# Designing a helical minibinder against ribosomal protein bL12

The only arginine in this bacterial bL12 sequence sits in the binding site, among lysines and hydrophobic side chains. The rest of the site is a largely hydrophobic surface on the target's N-terminal helices. A 63-residue binder reaches both regions with two helices joined by a short loop. All structures and binding outcomes here are computed, and none comes from an experiment.

Target sequence: MSDINKIVEEIEKLSILEVADLVKLLEEKFGVSAAAPMMVAGAAPATSATAPAEEKDSFDVVITSGGANKIAVIKAVRELNQTLGLKEAKDLVEAAPKTVLESAKKEDAEAAKKKLEEAGATVELK

Starting binder: SRRAAREREMALFIIATLMRLLERRFDQLGGEEAEMAMELFERLSVARPAVERQLRAVRRAMQ

In silico complex, binder last:
Amino acid sequence: MSDINKIVEEIEKLSILEVADLVKLLEEKFGVSAAAPMMVAGAAPATSATAPAEEKDSFDVVITSGGANKIAVIKAVRELNQTLGLKEAKDLVEAAPKTVLESAKKEDAEAAKKKLEEAGATVELK
Amino acid sequence: SRRAAREREMALFIIATLMRLLERRFDQLGGEEAEMAMELFERLSVARPAVERQLRAVRRAMQ
């Protein structure tokens, strides 16, 4: 009697190298291996429907460039917005210029800007 | 073909579990391991829709 939960527990114990082996085996078994990783085209909604009706004490934190160390910037973005999955954070950094935080208080926006700049990103407050 | 469908259903479950695992570990990994985790996550994101298409084709053939 196999138990799906036991499978999940075993997968969660795998090292990164063991995960690499498993990914390779899955790709080979189902004939889906690619020569190079590719981003599947997610719909990039060109939504600039942020209504800037406020004048004031809140700021949008915008990454204008991800810089040379995108891994560090992606980690920083995920710390600032913990609801972002890995794909969303990567897409955000690669799609720069892009808003990371909307309507943040000045203190929070400045802290976020500093954190992102320390990771290597170029950031503006708007 | 019942087995082919079952195998692909299980593969999709494993792929989803691995992607969640890689997302959780990514922030804790450094350097080369973080880059590997990102690469593996992207490979899985390509594999998942491909296996989903295969599953749909298998299910259609079982009608």
């Amino acid at each position: 009697m196999s138990d799906i939960n036991k499978i999940v527990e075993e997968i969660e114990k795998l090292s990164i190298l063991e995960v690499a082996d498993l990914v390779k085996l899955l790709e080979e078994k189902f004939g889906v291996s690619a020569a190079a990783p590719m981003m599947v085209a997610g719909a990039a909604p060109a939504t600039s429907a942020t209504a800037p009706a406020e004048e004031k004490d809140s700021f949008d934190v915008v990454i204008t460039s991800g810089g040379a160390n995108k891994i560090a910037v992606i980690k920083a973005v995920r710390e600032l917005n913990q609801t972002l999955g890995l794909k969303e954070a990567k897409d955000l950094v690669e799609a720069a210029p892009k808003t990371v935080l909307e309507s943040a208080k000045k203190e929070d926006a400045e802290a976020a800007k500093k954190k992102l700049e320390e990771a290597g990103a170029t950031v503006e407050l708007k | 073909s019942r087995r082919a469908a079952r195998e692909r259903e299980m593969a999709l479950f494993i792929i989803a579990t691995l992607m969640r695992l890689l997302e959780r570990r990514f922030d804790q990994l450094g350097g080369e391991e973080a880059e590997m985790a990102m690469e593996l996550f992207e490979r899985l994101s390509v594999a998942r829709p491909a296996v989903e298409r295969q599953l749909r084709a298998v299910r259609r053939a079982m009608q």

Edits are always to the binder. Each design is compared with the working design, the best so far, which changes only when I say so.

## The arginine and the N-terminal helices

The first design puts arginine in place of Asp27, which forms a salt bridge with target Arg78, and serine in place of Ala37, which grazes target Ile16. It is predicted to bind much more weakly. Ser37 still only brushes Ile16, while Arg27 brings a positive charge close to Arg78. Trading attraction for repulsion is the likely cost, though the edits are not separated.

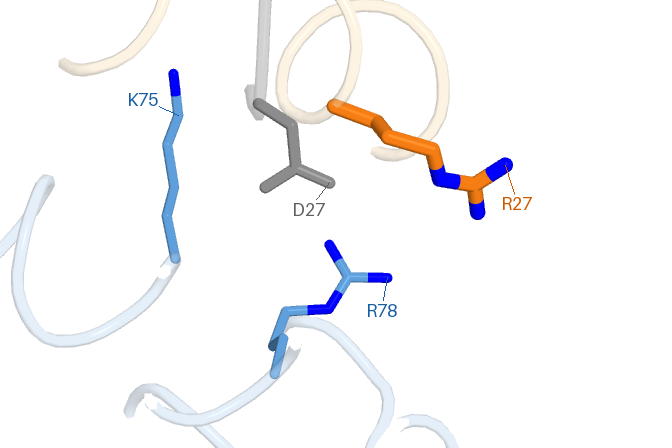
Arginine in place of Asp27 near target Lys75 and Arg78, with the old side chain gray, the new one orange and target residues blue. Each close-up shows one of several predicted models, with close polar atoms joined by dashes; the text counts only contacts that most of the models share.

Next come glycine in place of Ala11, methionine in place of Arg25 and histidine in place of Phe41. The old residues respectively touch target Phe30, hydrogen-bond to the backbone of target Glu12 and Leu14, and lie against target Leu86 and Lys87. Predicted binding is about the same. Gly11 hardly reaches Phe30, Met25 meets target Ile16, and His41 shifts to target Ile71, so gains and losses may cancel.

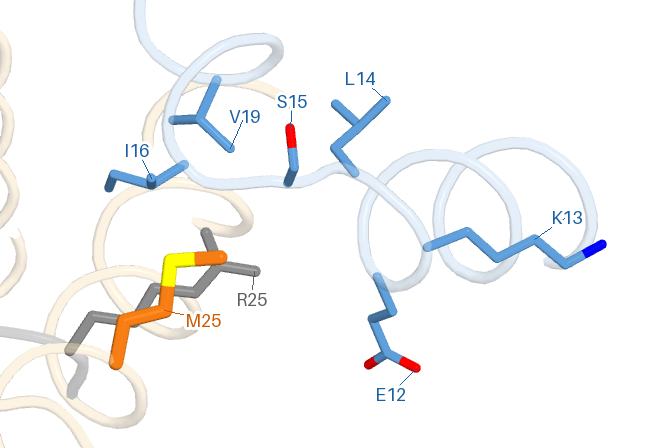
Methionine in place of Arg25, with target residues Glu12 through Ile16 and Val19.

Alanine in place of Leu18 shortens a side chain touching target Ile11, Val19 and Leu22, and lysine in place of Arg24 alters one that skims target Glu12. The prediction barely moves. Ala18 only grazes Ile11 and Lys24 has no stable partner, but binder Ile14 now reaches Leu22, perhaps compensating.

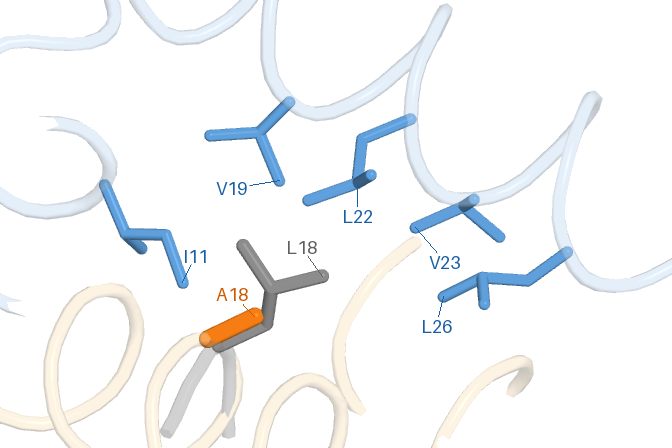
Alanine in place of Leu18, facing target Ile11, Val19, Leu22, Val23 and Leu26.

Methionine in place of Arg25 returns, again removing the backbone hydrogen bonds, now with arginine in place of Glu35, which brushes target Ile71. This pair is predicted to bind more tightly and becomes the working design. Met25 rests on target Ile16, a plausible hydrophobic match, while Arg35 still makes little contact. Since Met25 also appeared in a neutral design, it cannot take the credit alone.

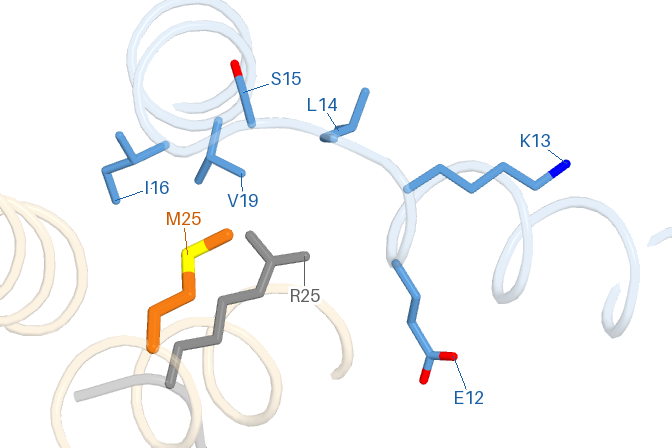
Methionine in place of Arg25, beside target Glu12, Leu14, Ser15, Ile16 and Val19.

Tyrosine in place of Met25 and phenylalanine in place of Leu40 add rings around target Ile16. Both old residues touch it, and Leu40 also covers target Val19, Ala20 and Val23. Much weaker binding is predicted, and the binder finds no reliable placement. Crowding is possible, but there are no trustworthy contacts to confirm it.

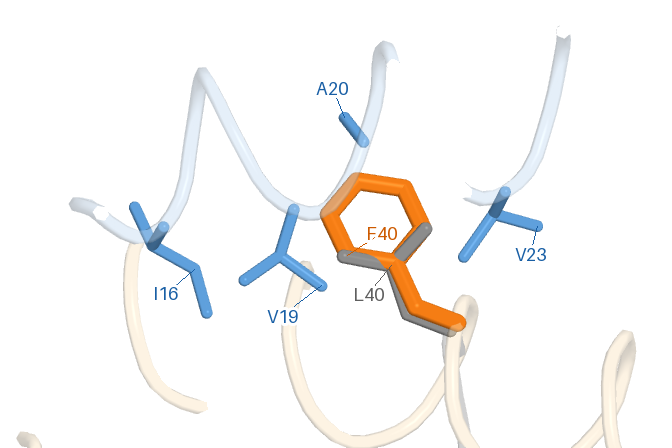
Phenylalanine in place of Leu40, with target Ile16, Val19, Ala20 and Val23.

Another design has valine in place of Leu21, which lies on target Ile11 and Glu12, and phenylalanine in place of Val51, which touches target Phe30. It is predicted to bind more weakly. Phe51 adds contact with target Val32, but Val21 loses Ile11, and binder Arg24 loses a salt bridge to Glu12. Valine may be too short here.

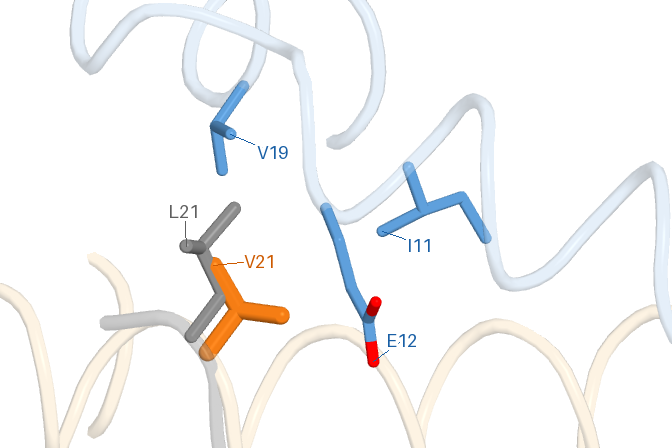
Valine in place of Leu21, near target Ile11, Glu12 and Val19.

## Around target Leu86 and Lys75

Binder Glu23 lies against target Leu86 and hydrogen-bonds to its backbone. Alanine in place of Glu23 comes with phenylalanine in place of Met10 and valine in place of Ile15, which graze target Ile4 and Leu26 respectively. The design is predicted to bind far more weakly. Phe10 gains target Ile7 and Val15 stays marginal, while Ala23 only brushes target Ile71. Losing the glutamate's hold on Leu86 is a likely contributor.

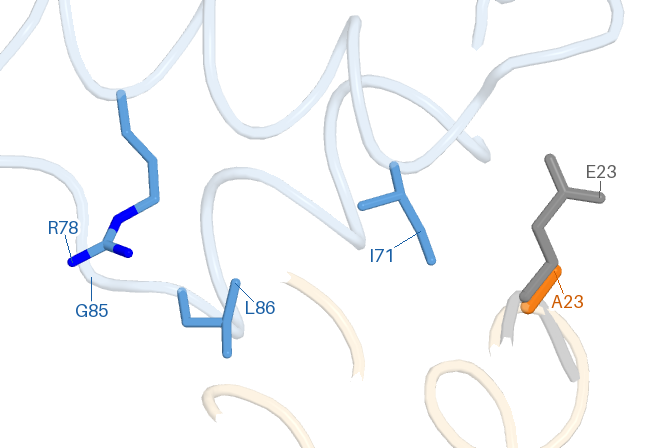
Alanine in place of Glu23, with target Ile71, Arg78, Gly85 and Leu86.

Proline in place of Glu23 edits that same Leu86 contact, alongside tyrosine in place of Phe13, which touches target Ile4 and Val8. Predicted binding weakens sharply. Tyr13 keeps only Ile4, and Pro23 sits against target Ile71. Proline lacks the carboxylate and may also distort the helix.

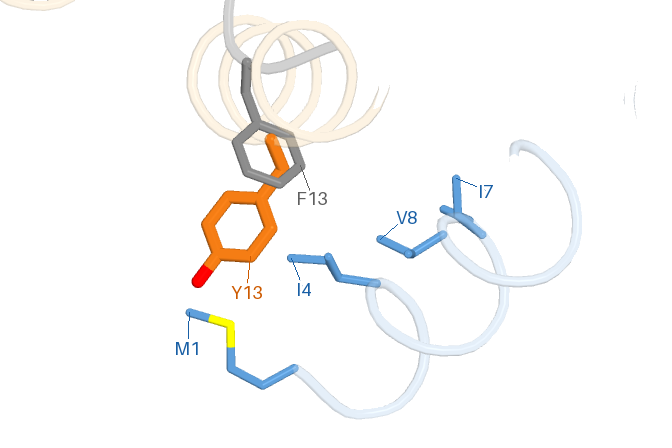
Tyrosine in place of Phe13, near target Met1, Ile4, Ile7 and Val8.

Serine in place of Leu29 changes a loop residue whose backbone hydrogen-bonds to target Lys75. With it come aspartate in place of Gly31, which has no stable contact, and histidine in place of Phe41, which touches target Leu86 and Lys87. The result is predicted to bind more tightly, and all three edits enter the working design. Ser29 keeps the backbone bond and His41 keeps Leu86. Asp31 adds a salt bridge to Lys75 and a hydrogen bond to target Asn69. An acid suits this basic patch, though its contribution is not isolated.

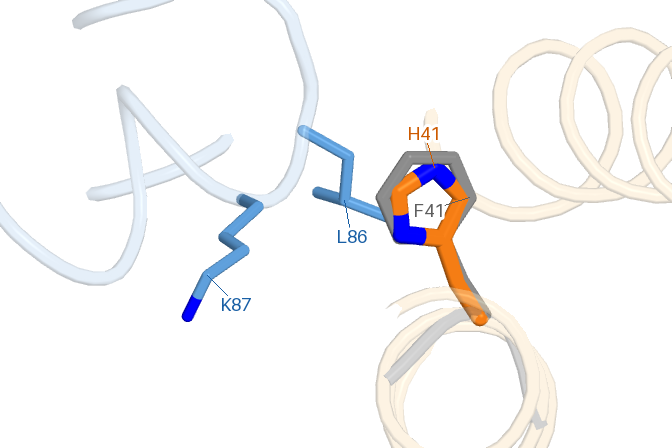
Histidine in place of Phe41, beside target Leu86 and Lys87.

## The hydrophobic faces of both helices

Now take valine in place of Ile14, methionine in place of Glu23 and serine in place of Leu44. Ile14 touches target Ile11, Leu44 touches target Val23, and Glu23 now bridges to target Arg78 as well as holding target Leu86. The design is predicted to bind much more weakly, with no dependable pose. Removing a charge pair and hydrophobic bulk together may be too much, but no contacts can be assessed.

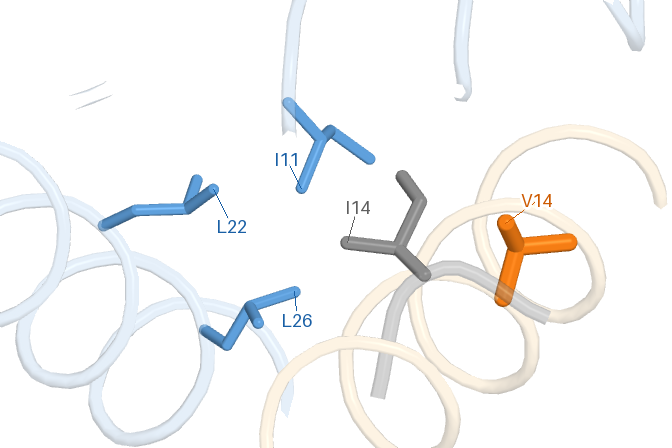
Valine in place of Ile14, overlaid on the working design's pose with target Ile11, Leu22 and Leu26.

Binder Phe26 nests among target Ile71, Ile74, Lys75, Arg78 and Leu86. Tyrosine in place of Phe26 is paired with leucine in place of Ile15, which skims target Leu26. Weaker binding is predicted. Leu15 remains peripheral. Tyr26 hydrogen-bonds to the Ile71 backbone but loses Arg78, and binder Asp31 lets go of target Asn69 and Lys75. Accommodating the hydroxyl may disturb these neighbors.

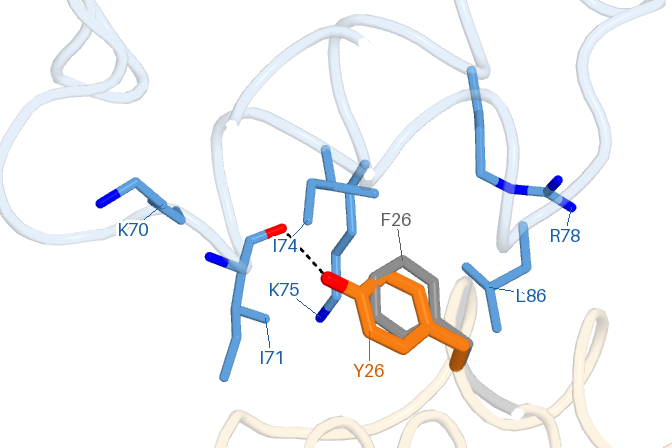
Tyrosine in place of Phe26, among target Lys70, Ile71, Ile74, Lys75, Arg78 and Leu86.

The next design carries valine in place of Arg24, leucine in place of Met38 and phenylalanine in place of Leu44. Arg24 pairs with target Glu12, Met38 spans target Ile71, Ile74, Leu86 and Lys90, and Leu44 touches target Val23. It is predicted to bind far more weakly. Phe44 adds target Leu26, but the Glu12 salt bridge disappears and Leu38 misses both isoleucines, perhaps for lack of methionine's reach.

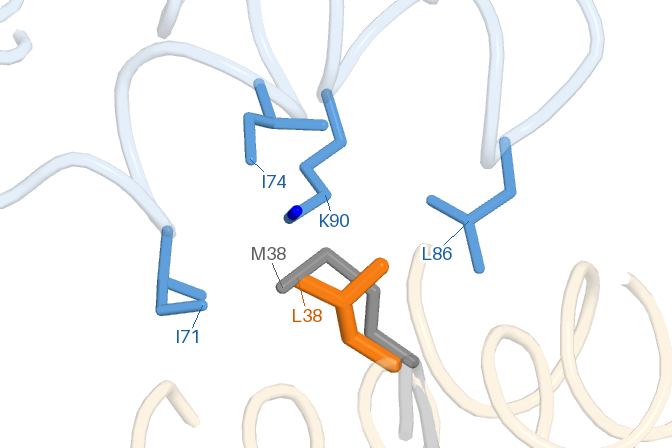
Leucine in place of Met38, with target Ile71, Ile74, Leu86 and Lys90.

Leucine in place of Met25 and isoleucine in place of Met36 change two residues resting on target Ile16. Predicted binding is essentially unchanged. Ile36 holds the contact while Leu25 loosens it, suggesting some tolerance for different aliphatic shapes.

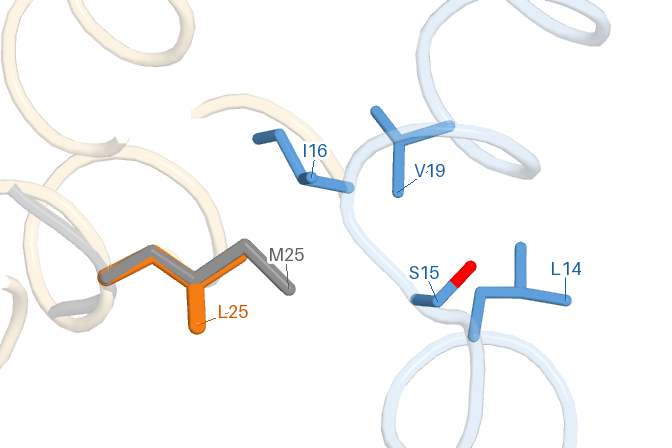
Leucine in place of Met25, near target Leu14, Ser15, Ile16 and Val19.

## The second helix and its neighbors

Asparagine in place of Gln28, which has no lasting target contact, comes with leucine in place of Ser45, which grazes target Lys87. The pair is predicted to bind more tightly and becomes the working design. Asn28 stays unengaged, while Leu45 settles against Lys87, probably along its hydrocarbon stem. Binder Glu42 also regains packing and a salt bridge with target Lys90. These gains may outweigh the loss of binder Glu23's hydrogen bond to target Leu86.

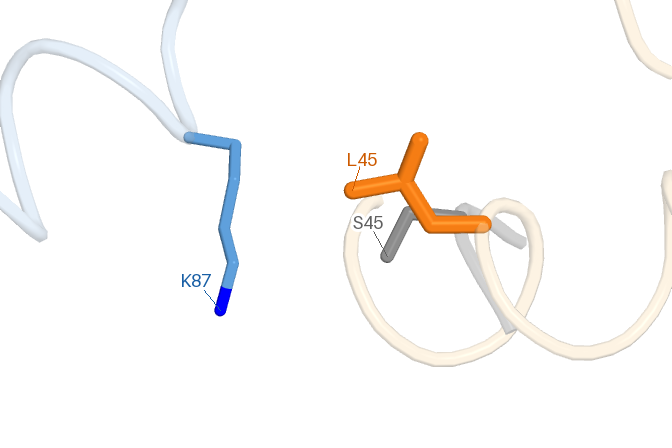
Leucine in place of Ser45, next to target Lys87.

Phenylalanine in place of Arg43 edits a residue that touches target Val23 and Ala34 and bridges to target Glu27. It comes with serine in place of Leu44, another Val23 contact. Here the prediction is much weaker binding. Phe43 lies against the same residues but cannot pair charges, and Ser44 loses steady contact. Either loss could matter.

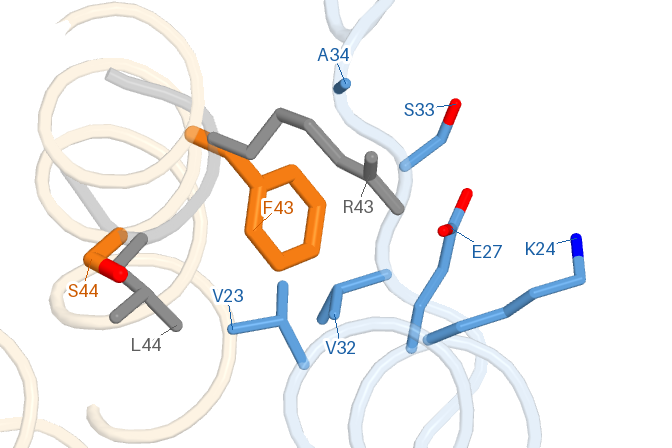
Phenylalanine in place of Arg43 and serine in place of Leu44, with target Val23, Lys24, Glu27 and Val32 through Ala34.

Glutamine in place of Ser29, whose backbone binds target Lys75, accompanies aspartate in place of Glu42, which lies against and pairs with target Lys90. The design is predicted to bind about as well. Asp42 loses the packing, but the salt bridge and backbone bond both survive, which probably explains the tolerance.

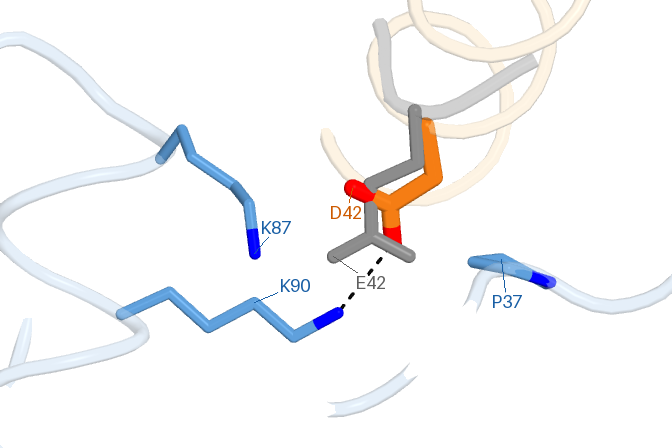
Aspartate in place of Glu42, with target Pro37, Lys87 and Lys90.

Tryptophan in place of Phe26 enlarges the ring in the pocket by target Arg78. It comes with alanine in place of Leu40, which covers target Ile16, Ala20 and Val23, and lysine in place of Arg43, the partner of target Glu27. Predicted binding is far weaker. Trp26 keeps the pocket contacts, but Ala40 only grazes Val23 and Lys43 forms no salt bridge. Those losses are plausible causes, although tryptophan is not cleared.

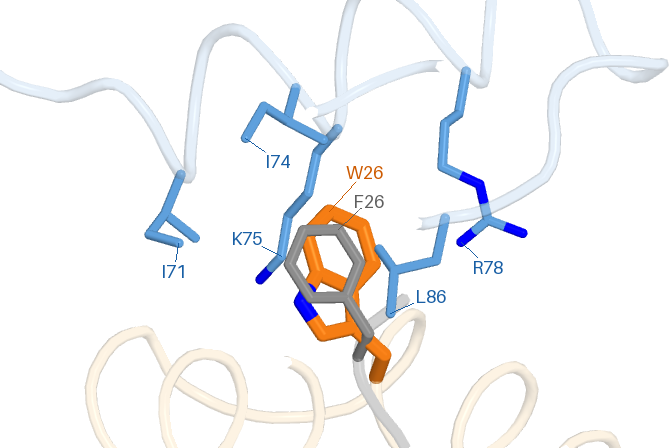
Tryptophan in place of Phe26, among target Ile71, Ile74, Lys75, Arg78 and Leu86.

Tyrosine in place of Ala37, which brushes target Ile16, is combined with isoleucine in place of Leu44, which touches target Val23. This is predicted to bind much more weakly. Both new residues pack against those partners, while binder Leu40 loses Val23 and binder Met25 loses target Ser15. The contacts do not fully explain so large a drop.

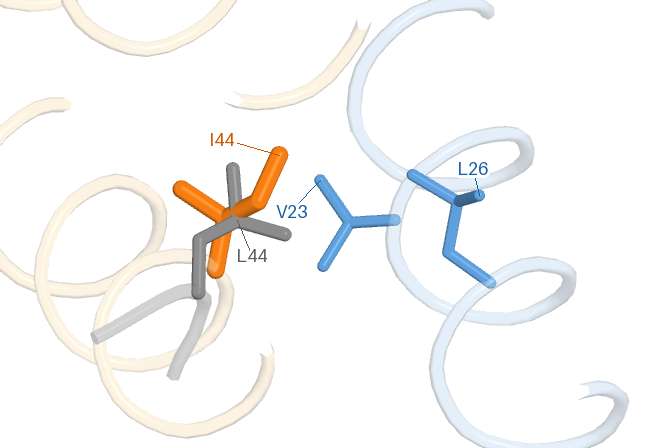
Isoleucine in place of Leu44, near target Val23 and Leu26.

## What this target wants

The best design overall carries Met25, Asn28, Ser29, Asp31, Arg35, His41 and Leu45. It is predicted to bind far more tightly than the start, with a confidently modelled interface.

Final binder: SRRAAREREMALFIIATLMRLLERMFDNSGDEEARMAMELHERLLVARPAVERQLRAVRRAMQ

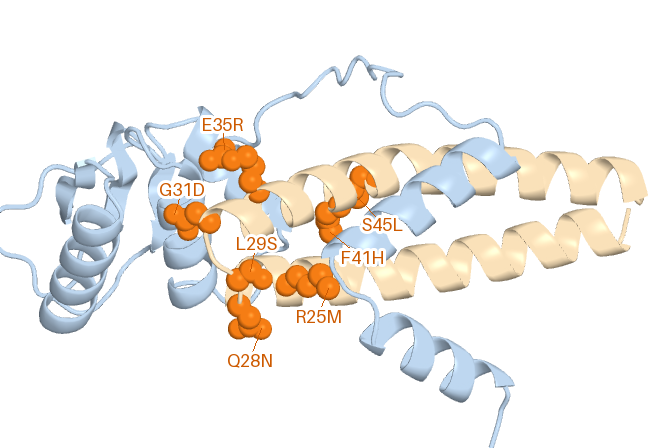
The final complex, with the target pale blue, the binder pale orange and side chains that differ from the start as orange spheres.

In the target's basic region, the predictions favor acidic binder residues: Glu23 and Asp27 for Arg78, Asp31 for Lys75, and either acid at position 42 for Lys90. They also favor binder Phe26 and Met38 against target Ile71 and Leu86, and binder Leu45 along target Lys87.

On the N-terminal helices, they favor aliphatic side chains: binder Leu21 on target Ile11, methionine or leucine at position 25 near target Ile16, and binder Leu40 and Leu44 over target Val23. Binder Arg43 supplies a partner for target Glu27.

The predictions argue against a positive charge at binder position 27, replacing Glu23 or Leu44, enlarging Phe26, and adding rings around target Ile16. Because every design combined edits, these are patterns across designs, and no single residue's effect is established.